Biochemist: The target is an alpha/beta hydrolase from Flavobacterium oreochromis, possibly just one domain of it: MSSSLPKDYKFNFEIPLEEKFIPSFDGAVQHGLLFKVSKPKGIIFYLHGNAGNVLTWGGISKFYCSLGYDLFILDYRSFGKSDGVIQGEEQMLKDIEIVYNSVSKSYEKKI

The starting binder is this nanobody, numbered sequentially: EVQLVESGGGVVQPGGSLRLSCVASRIIVRYNAMAWYRQTPGNQRDWLATINRYDTRVYADSVKGRFTVSRDNAKNTVYLQMNSLRPEDTALYYCRDINLGYWGQGTLVTVSS

Structural biologist: All structures and outcomes here are computed, and none has been tested experimentally.

Biochemist: What happens with leucine in place of the binder's Arg53, in CDR2?

Structural biologist: That is expected to hurt. Arg53 forms a salt bridge with the target's Asp83 and a hydrogen bond to the backbone of its Gly80. Leucine can make neither, which may be why the variant has no reliable predicted position on the target. The starting design remains the baseline.

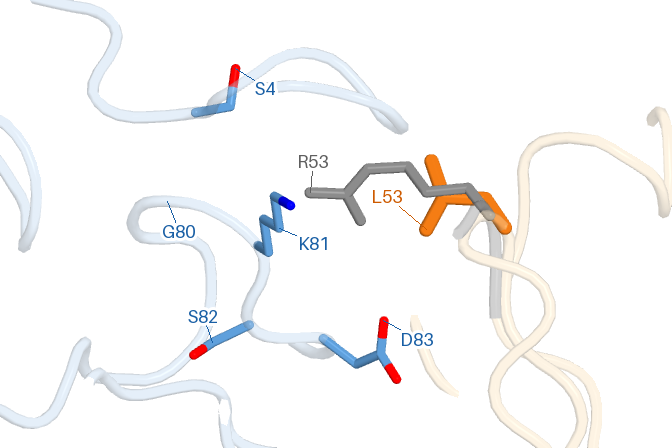
Leucine (orange, new) in place of Arg53 (gray, old), with target residues including Gly80 and Asp83 in blue. These views use one predicted model apiece and draw its polar contacts as dashes; the text counts only contacts that most of the models share.

Biochemist: And tyrosine in place of Asn52 with serine in place of Arg53, both in CDR2?

Structural biologist: A large predicted loss. Asn52 hydrogen-bonds to the target's Asp83, so both replacements remove a partner of that carboxylate. Serine is probably too short to stand in for arginine, and tyrosine is much bulkier than asparagine. The binding arrangement becomes uncertain, and the blame cannot be divided.

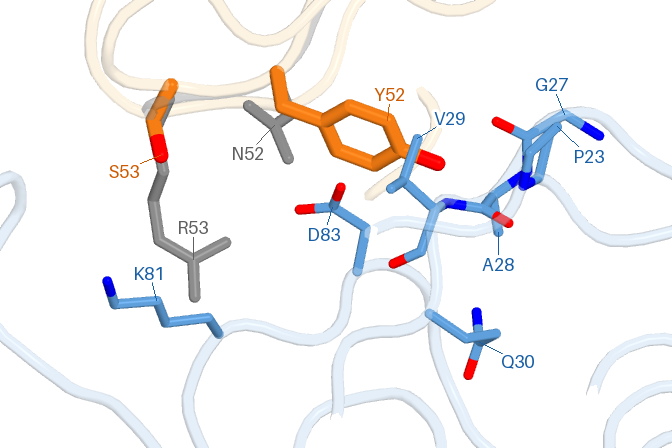
Tyrosine in place of Asn52 and serine in place of Arg53, overlaid on the baseline pose near target Lys81 and Asp83.

Biochemist: Further along CDR2, what about aspartate in place of Tyr54 and alanine in place of Thr56?

Structural biologist: The predicted effect is strongly negative. Tyr54 lies against the target's Lys7, Phe21 and Lys81 and hydrogen-bonds to its Leu5 backbone, while Thr56 also rests on Phe21. Shrinking both side chains probably leaves that phenylalanine uncovered, though the complex is too uncertain to show it.

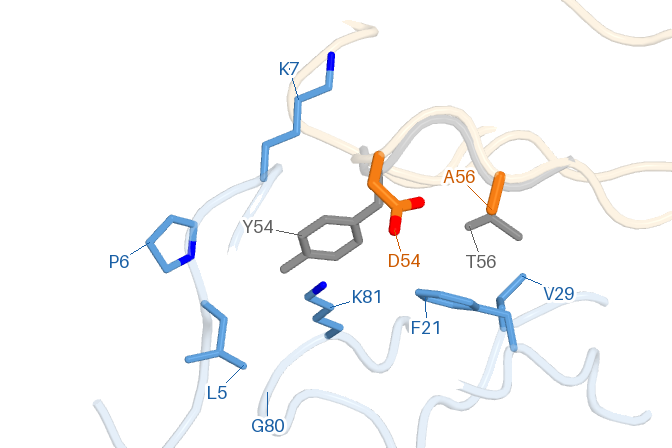
Aspartate in place of Tyr54 and alanine in place of Thr56, overlaid on the baseline pose near target Lys7, Phe21 and Lys81.

Biochemist: How does aspartate in place of Asn52 fare, with alanine in place of Val58, also in CDR2?

Structural biologist: They are expected to hurt badly, and no dependable placement emerges. Aspartate keeps asparagine's shape but swaps a hydrogen-bond donor for a negative charge, which would repel the target's Asp83. Alanine offers less surface than valine to the target's Pro23. Either could be responsible.

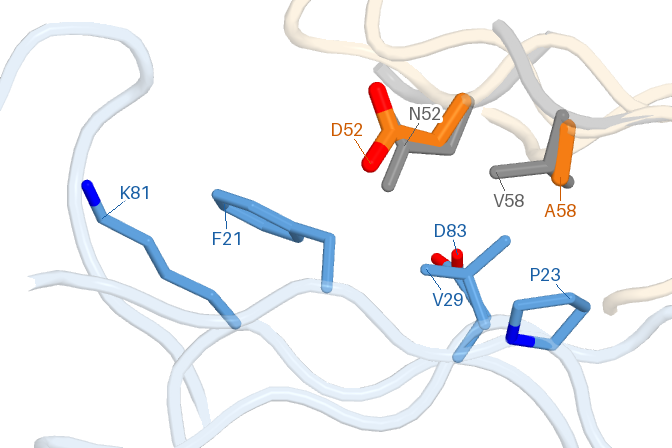
Aspartate in place of Asn52 and alanine in place of Val58, overlaid on the baseline pose near target Pro23 and Asp83.

Biochemist: What does proline in place of Tyr54 do on its own?

Structural biologist: It brings a large predicted loss, with the binder's position left unresolved. Proline lacks the broad ring that meets the target's Lys7, Phe21 and Lys81, and it has no hydroxyl. It also restricts the backbone, so a distorted loop could contribute.

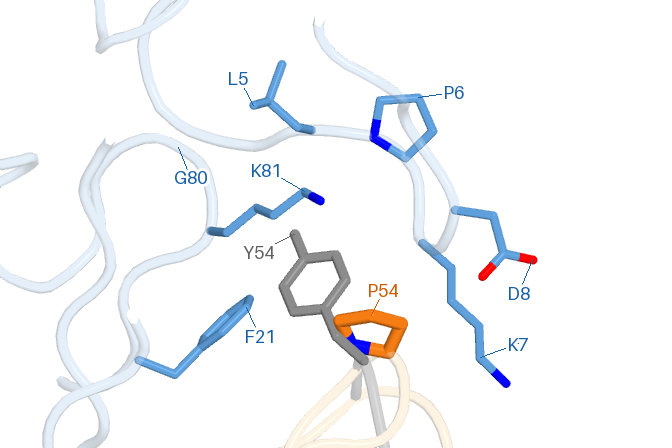
Proline in place of Tyr54, overlaid on the baseline pose near target Lys7, Phe21 and Lys81.

Biochemist: Suppose we take tyrosine in place of Arg53 and proline in place of Val58.

Structural biologist: That is a predicted gain, and the pair enters the baseline. Tyr53 gives up arginine's bonds to the target's Gly80 and Asp83 and leans on its Lys7, where an aromatic ring can cover lysine's hydrocarbon stem. Pro58 keeps the contact with the target's Pro23 and adds its Val29. Elsewhere, the binder's Tyr54 loses its bond to the target's Leu5, and framework Arg71 no longer sits near the like-charged Lys7. Better packing and less repulsion may both matter, and neither replacement can claim the credit alone.

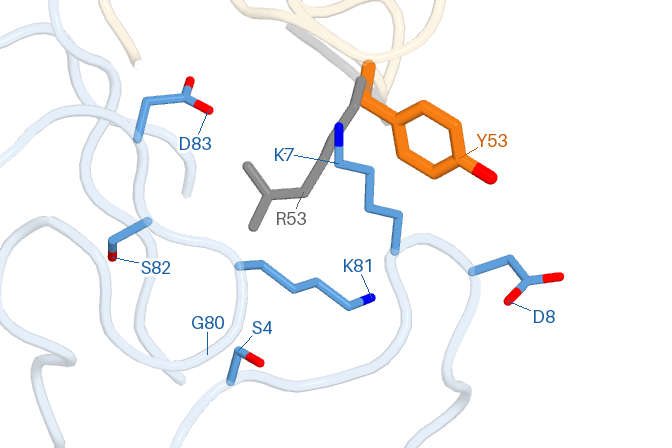
Tyrosine in place of Arg53, with target Lys7, Gly80 and Asp83.

Biochemist: On that baseline, what about just aspartate in place of Tyr54?

Structural biologist: It is expected to hurt severely. Here Tyr54 hydrogen-bonds to the backbone of the target's Lys7 and still nestles against Lys7, Phe21 and Lys81. Two lysines might seem to invite an acid, yet the variant cannot be placed reliably. Together with the proline result, this suggests the site needs the ring's surface more than an opposite charge.

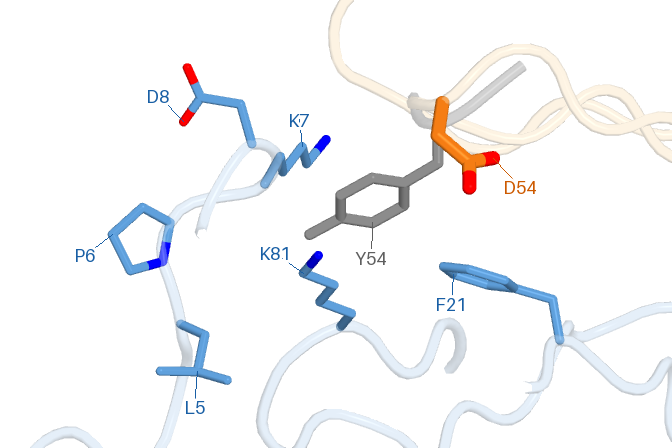
Aspartate in place of Tyr54, overlaid on the baseline pose near target Lys7, Phe21 and Lys81.

Biochemist: How about tryptophan in place of Tyr31, in CDR1, and tyrosine in place of Thr56?

Structural biologist: The predicted effect is about neutral, so the baseline stays. Either ring at binder position 31 only grazes the target's Lys7. Thr56 now just brushes the target's Phe21 and Val29, whereas Tyr56 presses against both and hydrogen-bonds to the Phe21 backbone. The contacts don't explain why that closer fit earns nothing.

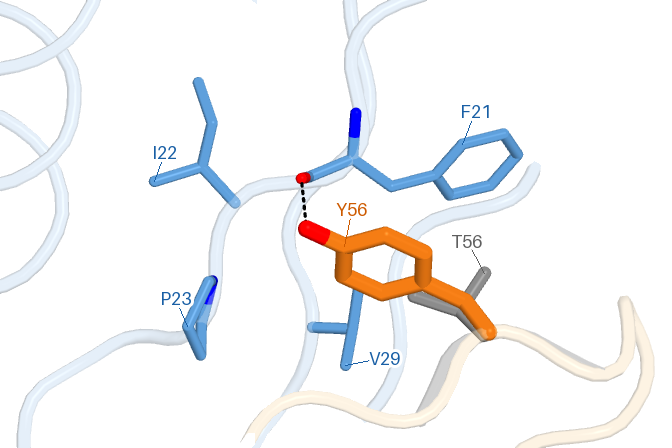
Tyrosine in place of Thr56, with target Phe21 and Val29.

Biochemist: And leucine in place of Tyr31 with leucine in place of Asn52?

Structural biologist: The predicted loss is large, and the complex becomes ill-defined. Tyr31 has little contact to lose, but Asn52 both touches and hydrogen-bonds to the target's Asp83. Leucine would face that charge with nothing to donate, making position 52 the likelier cause, although the pair doesn't isolate it.

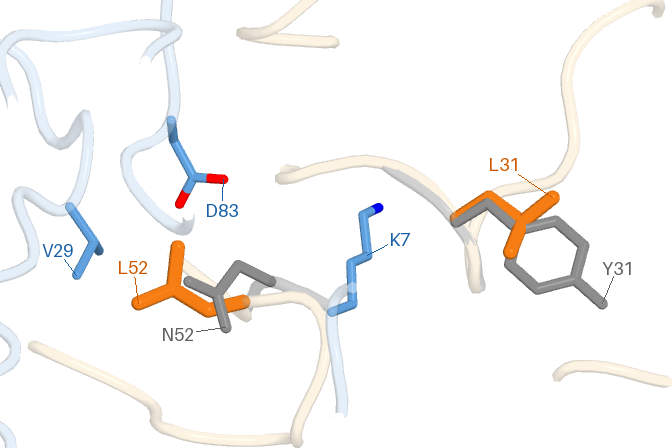
Leucine in place of both Tyr31 and Asn52, overlaid on the baseline pose near target Lys7 and Asp83.

Biochemist: What comes of isoleucine in place of Thr56 and aspartate in place of Asn99, in CDR3?

Structural biologist: They are expected to help, and both carry forward. Ile56 turns threonine's glancing touch into nonpolar packing against the target's Phe21 and Val29. Asp99 keeps asparagine's hydrogen bond to the target's Gly84 backbone but brings a like charge near its Asp83. That makes isoleucine the more plausible contributor, though tyrosine's contacts there brought no gain. The surroundings also adjust: framework Trp47 takes over from Tyr37 in bonding to the target's Asp26 backbone, the binder's Thr50 settles against target Gly27, and Pro58 leaves target Val29.

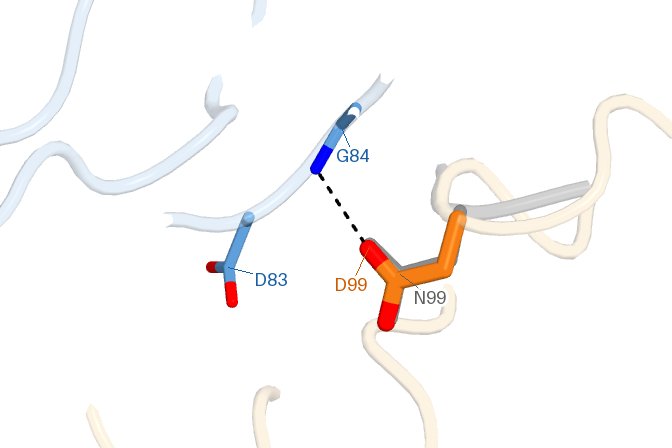
Aspartate in place of Asn99, with target Asp83 and Gly84.

Biochemist: What about tryptophan in place of Tyr53 and methionine in place of Pro58?

Structural biologist: The predicted effect is sharply negative. Tyr53 rests on the target's Lys7, and Pro58 now fits against its Pro23 and Gly27. Both newcomers are larger, and methionine gives up proline's rigidity. Crowding or a looser loop could be at fault, but the modelled arrangement is too doubtful to say.

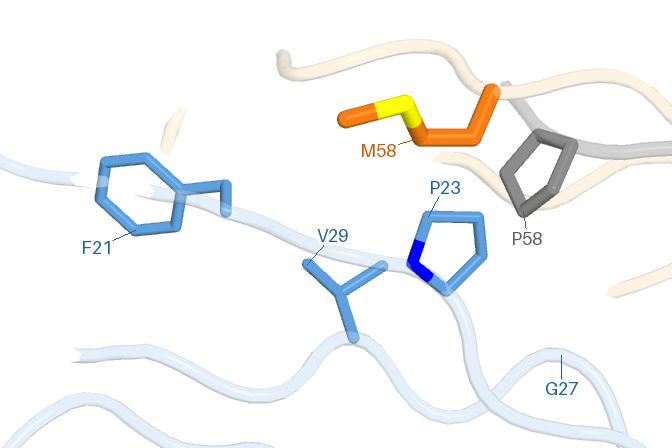
Methionine in place of Pro58, with target Pro23, Gly27 and Val29.

Biochemist: And arginine in place of Thr50, in CDR2, with leucine in place of Asn52?

Structural biologist: Another large predicted loss, without a trustworthy placement. Thr50 sits close against the target's Gly27 and hydrogen-bonds to its backbone, probably leaving little room for arginine. Leucine again removes the donor to the target's Asp83. Every variant that replaces Asn52 has fared badly, though always with a second replacement.

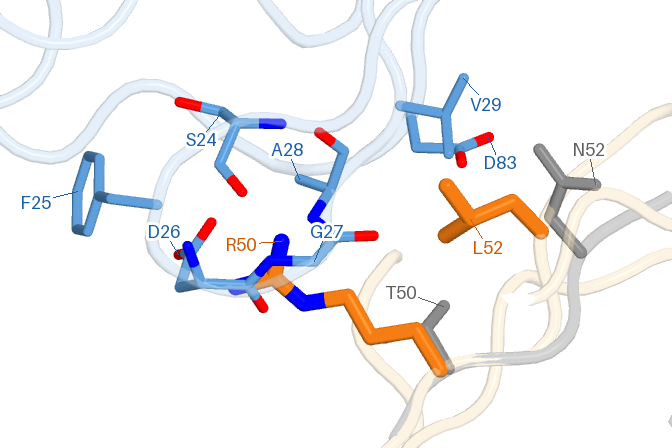
Arginine in place of Thr50 and leucine in place of Asn52, overlaid on the baseline pose near target Gly27 and Asp83.

Biochemist: In CDR3, what follows from tyrosine in place of Ile98 and leucine in place of Asp99?

Structural biologist: The predicted effect is positive, making this the new baseline. Ile98 meets only the target's Ala28. Tyr98 keeps that contact, extends to the target's Asp26 and Gly84, hydrogen-bonds to the Asp26 backbone, and pairs its own backbone with that of Gly84. Leu99 hardly reaches the target's Val85 and gives up aspartate's bond to Gly84, but it removes the negative charge near Asp83. Bridging two target loops and relieving repulsion could both help. Meanwhile, the binder's Thr50 moves its hydrogen bond from target Gly27 to Asp26, Asn52 loses its packing against target Asp83, and Tyr54 leaves target Lys81.

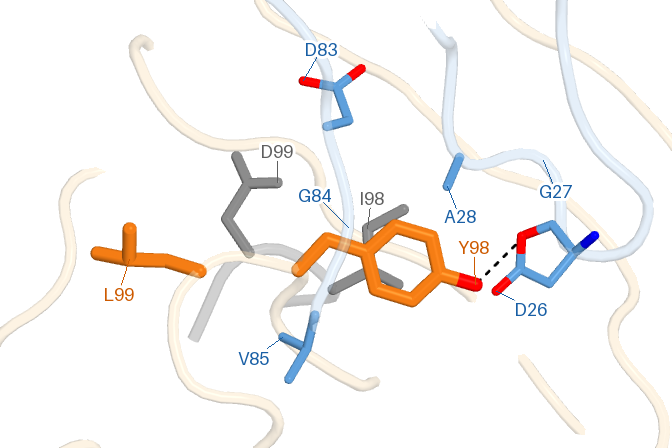
Tyrosine in place of Ile98 and leucine in place of Asp99, with target Asp26, Ala28, Gly84 and Val85.

Biochemist: What about methionine in place of Gly101, also in CDR3?

Structural biologist: That is expected to help, and it is kept. Glycine, having no side chain, scarcely meets the target's Val85, while methionine lays a flexible, nonpolar chain against it. Covering that valine is the likely benefit, even though the binder's Tyr98 stops packing against the target's Gly84.

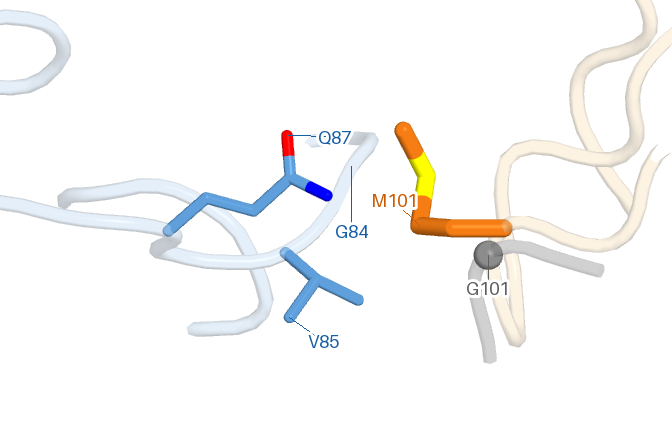
Methionine in place of Gly101, with target Gly84, Val85 and Gln87.

Biochemist: How does arginine in place of Tyr53 do, with valine in place of Ile56?

Structural biologist: It gives a large predicted loss. Arginine trades the packing on the target's Lys7 for its original bonds to Gly80 and Asp83, plus one to Ser4. Val56 still meets the target's Phe21 and Val29. The binder shifts, however: Trp47 and Thr50 lose their bonds to the target's Asp26 backbone, and Tyr54 loses its bond to Lys7. Earlier contacts return, including Tyr37 with target Asp26 and Thr50 with target Gly27. Arginine may pull the binder toward a less favorable position, though valine's share is unknown.

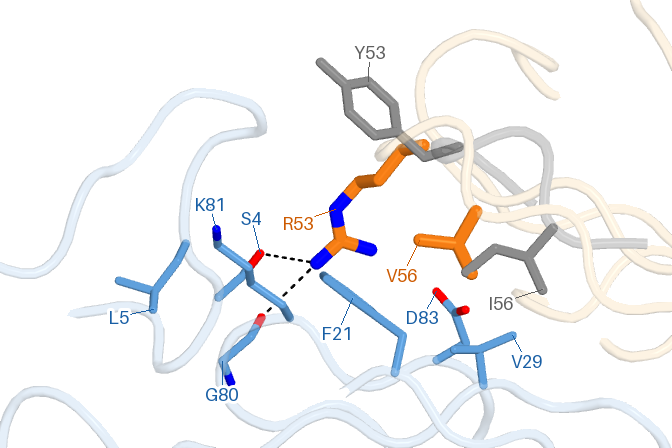
Arginine in place of Tyr53 and valine in place of Ile56, with target Ser4, Phe21, Val29, Gly80 and Asp83.

Biochemist: And glutamate in place of Tyr53?

Structural biologist: That is expected to hurt greatly, and the binder's location becomes uncertain. Glutamate could in principle pair with the target's Lys7, but it removes the ring lying there and may be repelled by the target's nearby Asp8 and Asp83.

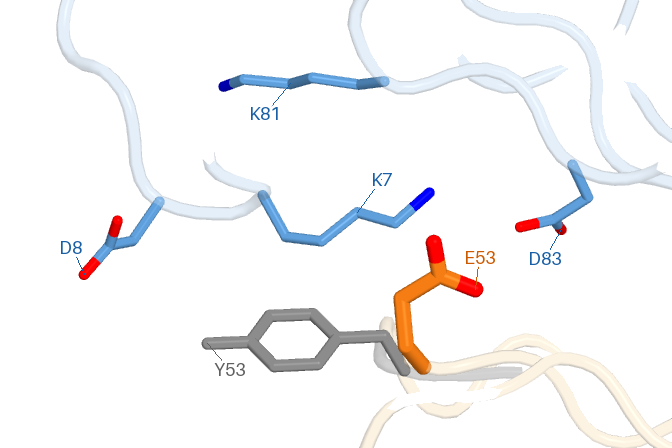
Glutamate in place of Tyr53, overlaid on the baseline pose near target Lys7, Asp8 and Asp83.

Biochemist: Which design comes out best overall?

Structural biologist: The one carrying Tyr53, Ile56, Pro58, Tyr98, Leu99 and Met101. It shows a large predicted gain over the start, with a confidently modelled interface: EVQLVESGGGVVQPGGSLRLSCVASRIIVRYNAMAWYRQTPGNQRDWLATINYYDIRPYADSVKGRFTVSRDNAKNTVYLQMNSLRPEDTALYYCRDYLLMYWGQGTLVTVSS

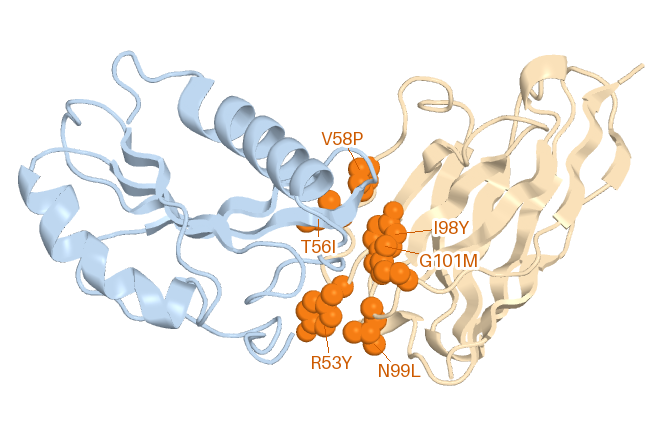
The whole final complex, with the target pale blue, the binder pale orange and side chains that differ from the start as orange spheres.

Biochemist: So what does this target want from a binder?

Structural biologist: The predictions favor tyrosines at binder positions 53 and 54, both against the target's Lys7, with Tyr54 also reaching Phe21. They favor nonpolar cover from Ile56 on the target's Phe21 and Val29, Pro58 on its Pro23 and Gly27, and Met101 on its Val85. Binder Trp47, Thr50 and Tyr98 hydrogen-bond to the target's Asp26 backbone, and Tyr98 also ties in its Gly84. Facing the target's Asp83, they favor a small neutral donor, Asn52, with binder Ala33 packed alongside.

They argue against acids at binder positions 53 and 54 and against losing Tyr54's ring. Less certainly, because the replacements came in pairs, avoid changing Asn52, adding bulk at 50 or 58, restoring arginine at 53, or leaving a negative charge at 99.